User: The target is the proteasome beta subunit of Stackebrandtia nassauensis, possibly one domain of it: TTIVALRCNEGVVMAGDRRATQGNMISLRDIQKVFPADAYSLIGIAGTAGLGVEMIRLFQAELEHFEKLEGNALSLHGKANKLANMIRGNLGIAMQGLAVLPLFAGFDTDAPDAASAGRIFSYDVVGGIYEEREYDAIGSGSIFAKSALKKRFQSEVDATEATRLAIEALYDAADDDSATGGPDLTRKLFPTVFTATADGAKRVPDAEIEAVSRAVVAARLENPGG

The starting minibinder is: SSPKLEKLFPKFIREQIKVLEKMPQKAARQLVKIMKKALKEGKTMAETLEDLKEYAKKNKDDPDFLKVVATKNEVLNVFLLSIMKMAN

Structure prediction before any mutation:
């Protein structure tokens, strides 16, 4: 599994691979690992797949419940803190072999402009919360994705360029991590990509991600290192 | 700090030792040494996490250690990535 999040001029981009493994075998080729958490935020999950989906569902429900009771959404930082509390509450289950870590990102509707509105939060298993200014990654392929982004990420990129950088980082992670799915041209399986901008959390259309992924592969045929 | 978590932690560490002992990297053996010492000395979860954090801080750029962190074992991967995050 590799999940990446990048800031961009319009907010944030989050992308994830589609592979589930069981031991040395591919168990699923097309799972979804990145989801909208609410109207302006995104969540990706790495670790035990069943527990990860449950955490996402509970988090979505808690954010919705807060809005219904209070008449307004939590701030983006408040949402990130809510997720940290959930991680702390699950630590006993994590120690019993059911560990998950989320990556959280969103568009801060309280920010003075769109260029400063994209925010990324990562966590540790004891519920420590960390804000990253440019990009972050989680999962078994995260160290490879971060290495790729360290070399290629530029400040002041738009969402289209951030999407391309995310797909390249996932490509490189898949090249080094057998638990991360690379682009599958014959099955037409490509990363799941969401953006969170002033227009809200939106999935990038599959046709657009296919086109970007094919362009990345074509470029690597000419220059294998990128 | 939770009494329930302190009861679970030694078993959790023993399970991670079993996974690490199967790995060829020197860093895996060094992590096993830290974990075994923590168990023998009856260290708390906080003390054990601090020892592992110090190791990760010193070795954050070592390719041998990074191969251990990139393990396909989901629980160990999540745990080691968390240790690296704490060490940052």
């Amino acid at each position: 599994t590799t999940i990446v999040a990048l800031r961009c001029n319009e907010g944030v981009v989050m992308a994830g691979d589609r592979r589930a493994t069981q031991g040395n075998m591919i168990s699923l080729r097309d799972i979804q690992k990145v989801f909208p958490a609410d109207a302006y935020s995104l969540i990706g999950i790495a670790g035990t797949a069943g527990l990860g989906v449950e955490m996402i569902r509970l988090f979505q429900a808690e954010l919705e419940h807060f809005e219904k009771l209070e008449g307004n959404a939590l701030s983006l930082h408040g949402k990130a803190n809510k997720l940290a509390n959930m991680i702390r509450g699950n630590l006993g289950i994590a120690m019993q072999g059911l560990a998950v870590l989320p990556l959280f990102a969103g568009f801060d509707t309280d920010a003075p402009d769109a260029a400063s509105a994209g925010r990324i939060f990562s966590y540790d298993v004891v519920g420590g919360i960390y804000e990253e200014r440019e990009y972050d990654a989680i999962g078994s392929g995260s160290i490879f994705a971060k290495s790729a982004l360290k070399k290629r990420f530029q400040s002041e990129v738009d969402a289209t360029e951030a999407t391309r950088l995310a797909i390249e980082a996932l490509y490189d992670a898949a090249d080094d991590d057998s638990a991360t799915g690379g682009p599958d041209l014959t099955r037409k399986l490509f990363p799941t990509v969401f953006t969170a901008t002033a227009d809200g959390a939106k999935r990038v259309p599959d046709a657009e991600i296919e086109a970007v992924s094919r362009a990345v592969v074509a470029a690597r045929l000419e220059n294998p290192g990128g | 700090s939770s009494p329930k978590l302190e009861k679970l932690f030694p078993k959790f560490i023993r399970e991670q030792i079993k996974v690490l002992e199967k790995m060829p990297q020197k860093a895996a053996r060094q992590l096993v040494k830290i974990m075994k010492k923590a168990l023998k000395e009856g260290k708390t979860m906080a003390e054990t996490l601090e020892d592992l954090k110090e190791y990760a801080k010193k070795n954050k750029d070592d390719p041998d250690f990074l191969k251990v962190v990139a393990t396909k074992n989901e629980v160990l991967n999540v745990f080691l990535l968390s240790i690296m995050k704490m060490a940052n």

How does it sit on the target?

Expert: Its first helix rests against a target helix bearing Leu91 and Met95, and its fourth meets target Ile143 and Phe144. Its fifth runs across the target's loops and strands, from Gly47 and Ala99 to Asp124 and Glu132. Every structure and effect on binding here comes from computation, not experiment.

User: Are the binder replacements Leu49→Glu and Glu74→Arg likely to hurt the interaction?

Expert: Yes, they likely hurt it badly, so the starting design remains the parent, the best so far. Leu49 grazes target Val126, and Glu74 lies against target Gly47. The variant cannot be placed reliably on the target, so its contacts are unknown, and either charge change could be responsible.

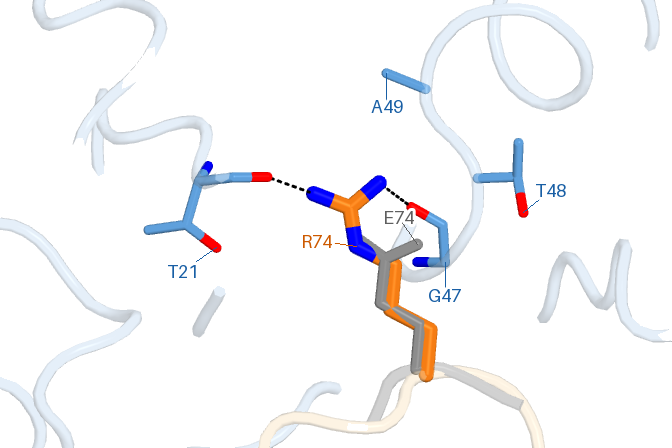
Glu74→Arg near target Gly47 and Thr48, with the old side chain gray, the new one orange and target residues blue. The close-ups each come from a single predicted structure, whose polar contacts are dashed; the text follows the consensus of the predictions, so the two can differ.

User: Up, down or flat: how does Leu49→Glu with Leu81→Ala affect binding?

Expert: Down, sharply, in the prediction. Leu81 sits against target Gly139, which alanine may be too short to reach. However, no dependable bound arrangement emerges, and the glutamate at binder position 49 could equally be the cause.

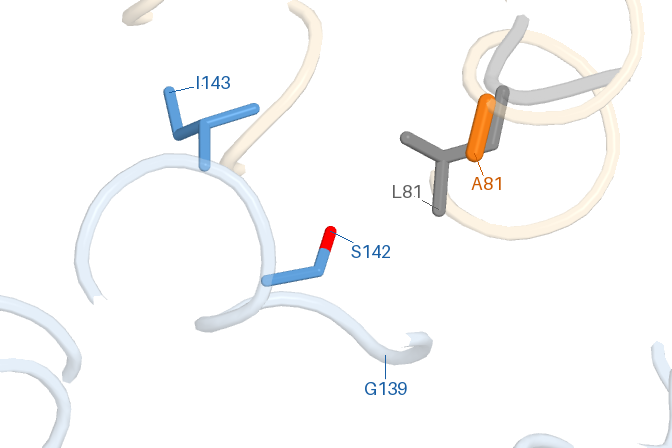
Leu81→Ala near target Gly139, Ser142 and Ile143.

User: Suppose someone swaps in Glu15→Lys and Ser82→Thr. Is that an upgrade?

Expert: No, a large predicted downgrade, with no convincing placement. Glu15 has no stable contact, whereas Ser82 nestles against target Asp124 and Val125 and hydrogen-bonds to the latter's backbone. Threonine retains the hydroxyl, but its extra methyl may crowd that spot.

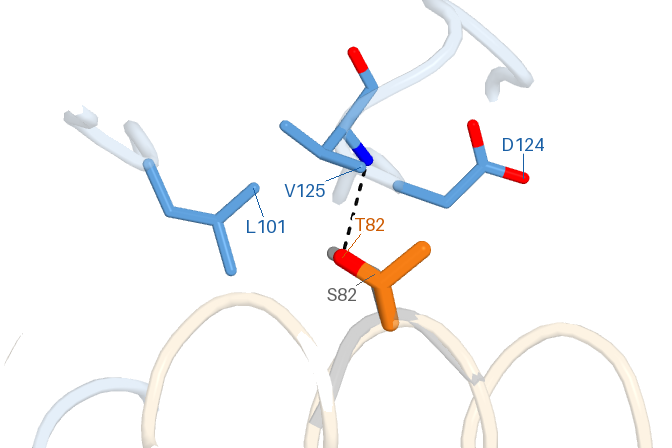
Ser82→Thr near target Leu101, Asp124 and Val125.

User: Would Val69→Thr with Met86→His weaken the interaction?

Expert: Yes, it is predicted to weaken it greatly. Val69 only brushes target Ile143, while Met86 lies on target Asp124 and Val126. A rigid, polar histidine may fit there less well than flexible methionine, though the modelled complex is too uncertain to show this.

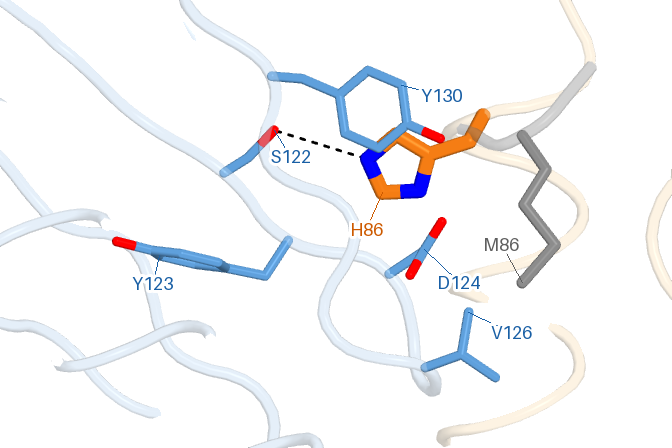
Met86→His near target Asp124, Val126 and Tyr130.

User: Up, down or flat for Leu66→Ile with Lys85→Arg?

Expert: Far down, as computed, and without a trustworthy pose. Leu66 touches target Ile143. Lys85 hydrogen-bonds to target Ser122, leans on Tyr130 and forms salt bridges with Glu132 and Asp136. Arginine keeps the charge, but its broader tip may not fit that network. The isoleucine could also contribute.

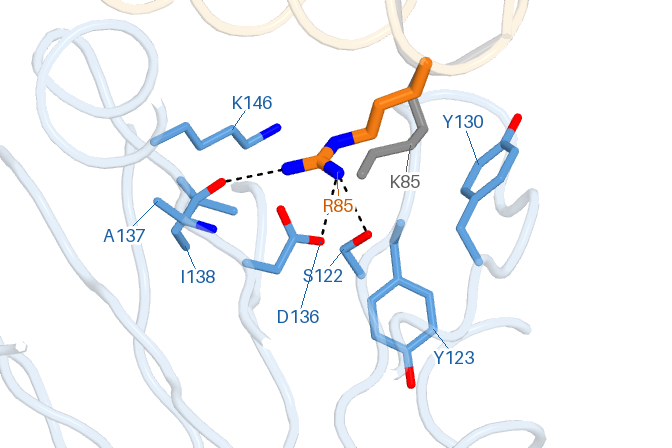
Lys85→Arg near target Ser122, Tyr130, Asp136 and Lys146.

User: Would Thr71→Tyr with Ser82→Lys be an upgrade?

Expert: No, a steep downgrade is expected. Thr71 skims target Ser140, and lysine removes the hydroxyl that Ser82 offers the backbone of target Val125. Both new side chains are larger, so crowding is plausible, but the variant's contacts cannot be assigned.

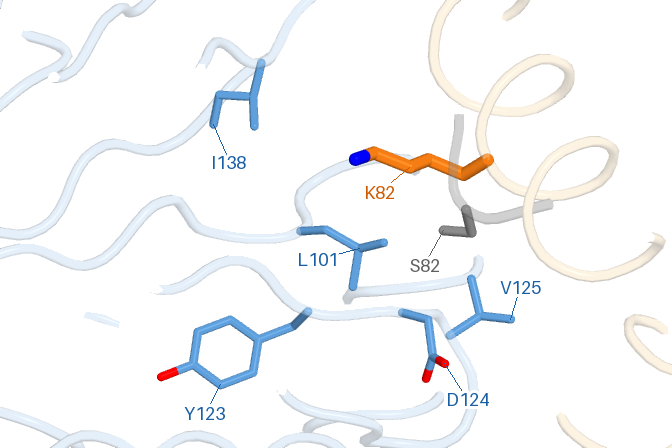
Ser82→Lys near target Leu101, Asp124 and Val125.

User: Are Lys4→Glu and Leu5→Glu likely to hurt?

Expert: No, they are predicted to help, and this variant becomes the parent. Like the leucine, Glu5 lies against target Leu91, and it adds a salt bridge to target Arg88. Glutamate's carbon stem and charged tip seem to suit this edge of a hydrophobic patch. Binder position 4 has no lasting contact either way, though its charge reversal may matter.

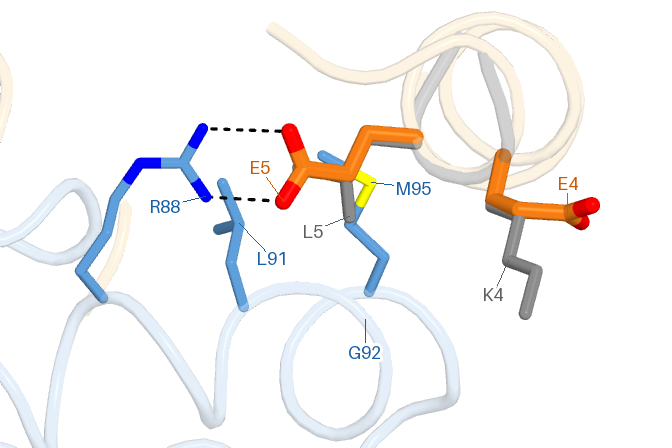
Leu5→Glu and Lys4→Glu, with target Arg88, Leu91 and Met95.

User: Up, down or flat for Val75→Thr with Phe79→Leu?

Expert: Up, by prediction, and both carry forward. Val75 touches target Gly97; the similarly shaped threonine also hydrogen-bonds to its backbone and contacts target Ala99, which may explain the gain. Position 79 stays without a steady partner. Elsewhere, binder Lys72 gains contact with target Ala179 and binder Val78 with target Val125, while binder Asn77 loses its packing against target Ser140.

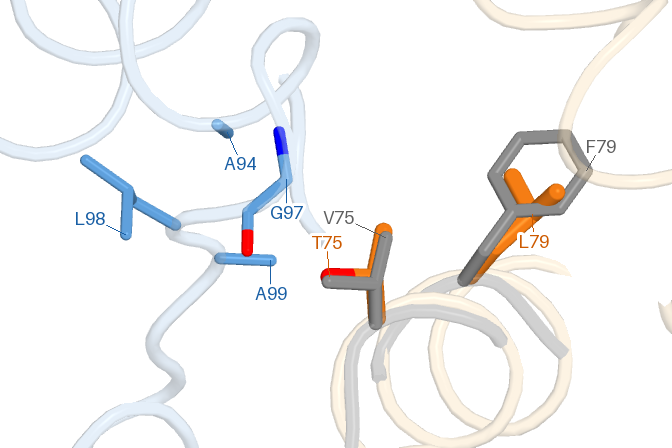
Val75→Thr and Phe79→Leu, with target Gly97 and Ala99.

User: Suppose Leu8→Gln and Ser82→Ala go in. An upgrade?

Expert: No, a major computed downgrade, leaving the binder's placement unresolved. Glutamine puts a polar group where Leu8 covers target Gly92 and Met95, and alanine lacks the hydroxyl for bonding to target Val125. Threonine, lysine and alanine at position 82 all accompany large losses, suggesting serine suits it, although none appears alone.

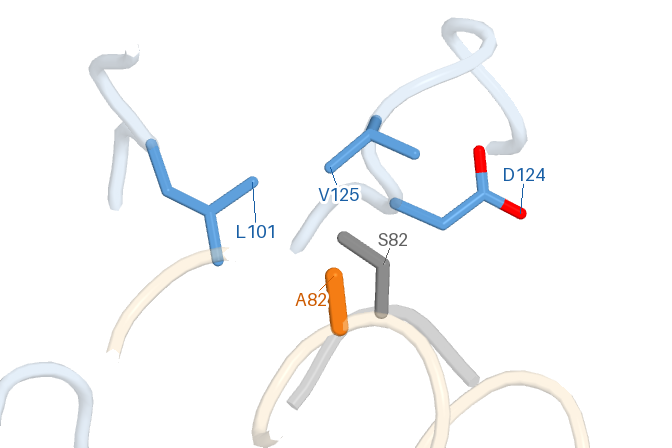
Ser82→Ala near target Leu101, Asp124 and Val125.

User: Is Phe12→Tyr with Val78→Gln likely to do harm?

Expert: Yes, predicted binding falls a long way. Either ring at position 12 touches target Met95. Val78 fits among target Ala99, Val100, Leu101 and Val125; glutamine loses both valines while hydrogen-bonding to the backbone of target Ala46. Binder Glu74 also gains a hydrogen bond, but Lys72 and Thr75 lose some packing. The new bonds apparently cannot repay the lost nonpolar fit.

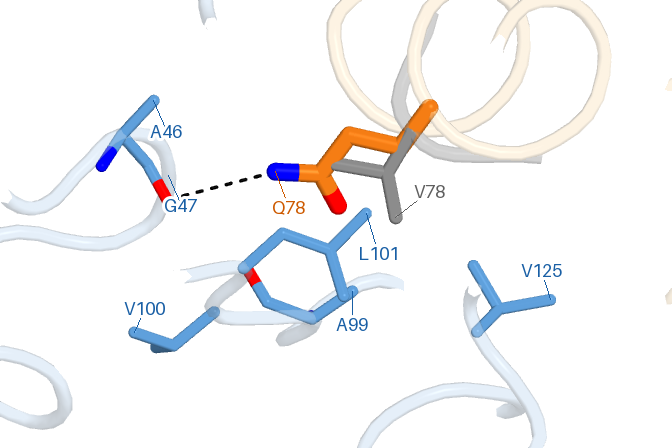
Val78→Gln among target Ala46, Ala99, Val100, Leu101 and Val125.

User: Up, down or flat for Glu5→Gln with Leu49→Arg?

Expert: Down heavily in the model, with no reliable complex. In this parent, Glu5 rests on target Leu91 and Met95. Its salt bridge is not evident here, so losing it is a doubtful explanation. Arginine, like glutamate earlier, puts charge at position 49, which only grazes target Val126; that might disturb the binder's own packing.

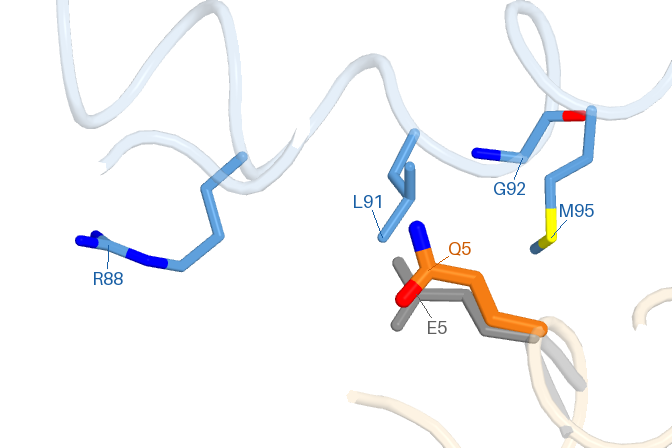
Glu5→Gln, with the variant laid onto the parent's pose, near target Arg88, Leu91 and Met95.

User: Would swapping in Leu66→Tyr and Ala70→Gly be an upgrade?

Expert: No, a predicted downgrade. Tyrosine meets target Ile143 more fully than leucine does. But Ala70 sits against target Ile143 and Phe144, whereas glycine merely brushes target Ser140 and Ile143. Binder Glu74 gains a backbone hydrogen bond to target Thr48, and Glu5 leaves target Met95. Losing alanine's methyl and its support for the helix may outweigh the gains.

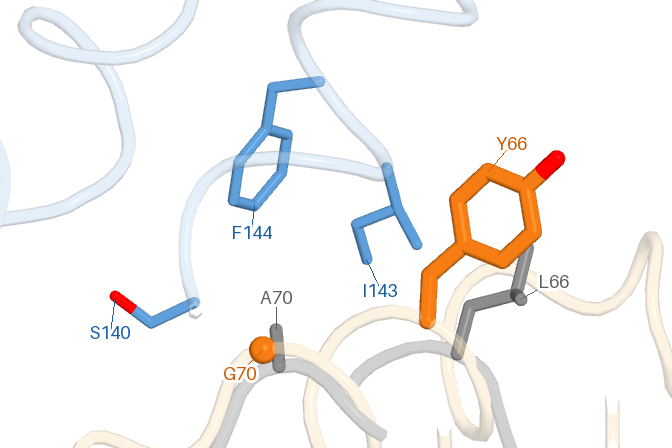
Ala70→Gly and Leu66→Tyr near target Ser140, Ile143 and Phe144.

User: Are Arg14→Glu and Glu74→Pro likely to hurt?

Expert: No, they are expected to help, giving a new parent. Proline lies against target Gly47 just as glutamate does, and position 14 has no steady contact before or after, so contacts do not explain the gain. Proline may stiffen the start of the fifth helix, but the other replacement could matter too.

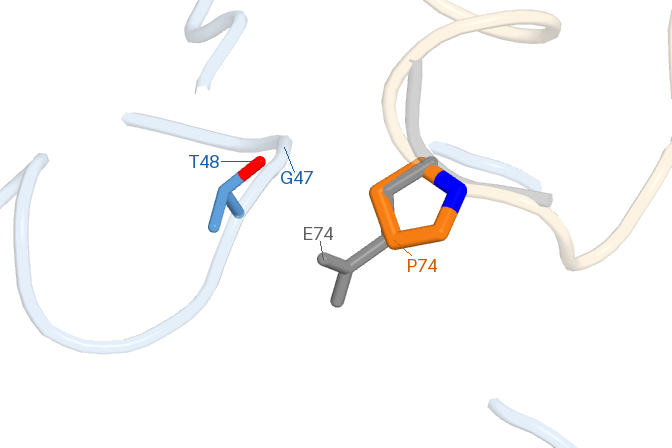
Glu74→Pro beside target Gly47 and Thr48.

User: Up, down or flat for Phe9→Met with Ala27→Gly?

Expert: Flat, as modelled, so the parent stays. Methionine keeps phenylalanine's nonpolar contact with target Met95, and position 27 has no regular partner. Binder Leu8 and Leu81 pick up target Gln96 and Gly139 respectively, while Glu5 loses touch with target Met95.

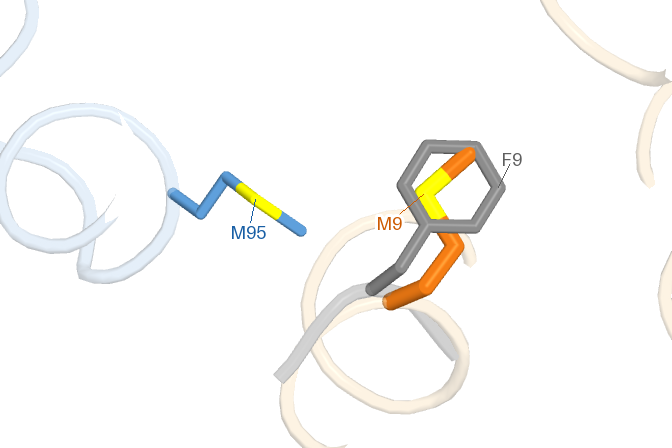
Phe9→Met beside target Met95.

User: Suppose Phe9→Met comes with Glu47→Gln instead. An upgrade?

Expert: No, more of a wash in predicted binding, and the parent is kept. Met9 again meets target Met95, the same contacts shift elsewhere, and binder position 47 makes no persistent contact. Position 9 apparently does not require an aromatic ring.

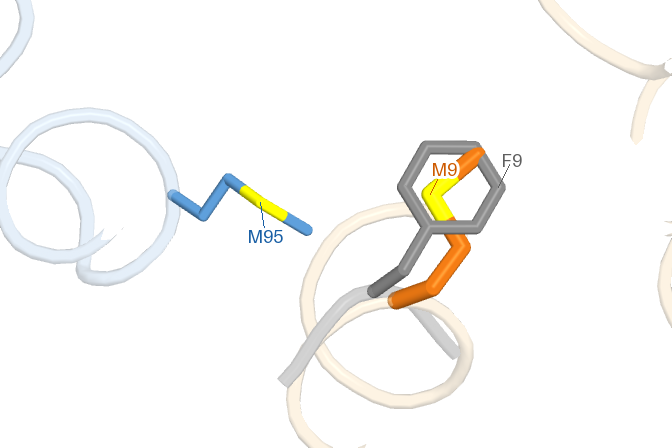
Phe9→Met, shown with target Met95.

User: Would Thr71→Ser with Pro74→Met hurt the interaction?

Expert: Yes, a severe loss is predicted. Position 71 still skims target Ser140 and position 74 still meets target Gly47, so the contacts offer no explanation. Giving up proline's ring and threonine's branch may loosen the turn into the fifth helix.

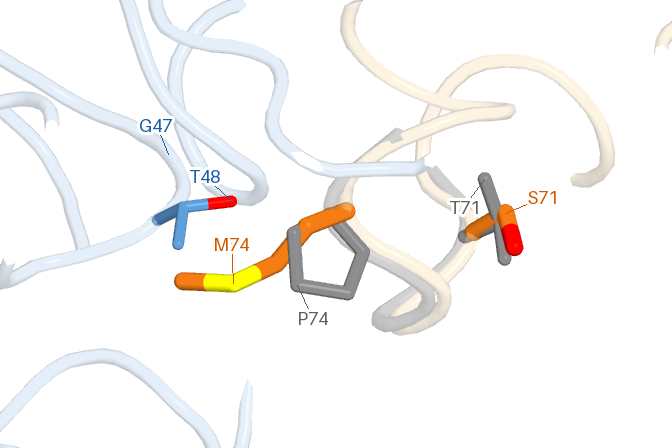
Pro74→Met and Thr71→Ser, with target Gly47 and Thr48.

User: Which design is best overall?

Expert: The one carrying Lys4→Glu, Leu5→Glu, Arg14→Glu, Glu74→Pro, Val75→Thr and Phe79→Leu. It has a confidently modelled interface and far better predicted binding than the start. Its sequence is: SSPEEEKLFPKFIEEQIKVLEKMPQKAARQLVKIMKKALKEGKTMAETLEDLKEYAKKNKDDPDFLKVVATKNPTLNVLLLSIMKMAN

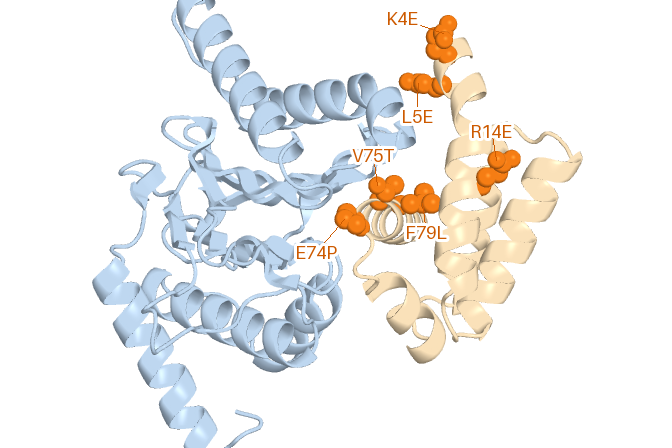
The whole final complex, with the target pale blue, the binder pale orange and side chains that differ from the start as orange spheres.

User: What does this target want from a binder?

Expert: The predictions favor nonpolar cover for target Met95 from binder Leu8, Phe12, Met45 and either phenylalanine or methionine at position 9, with Glu5 reaching target Arg88 at the edge. Binder Ala70 supplies a small nonpolar contact to target Ile143 and Phe144, and Lys72 hydrogen-bonds to target Asn24 and Ser178.

Along the binder's fifth helix, they favor rigid Pro74, compact hydrophobic Val78, the hydroxyls of Thr75 and Ser82 against the target backbone, and Lys85 between target Glu132 and Asp136.

They disfavor variants with charge at binder position 49, glycine at 70, polar replacements at 8, 78 or 86, a shortened Leu81, or even conservative changes to Ser82 and Lys85. Because the replacements come in pairs, each preference at a single position remains an inference.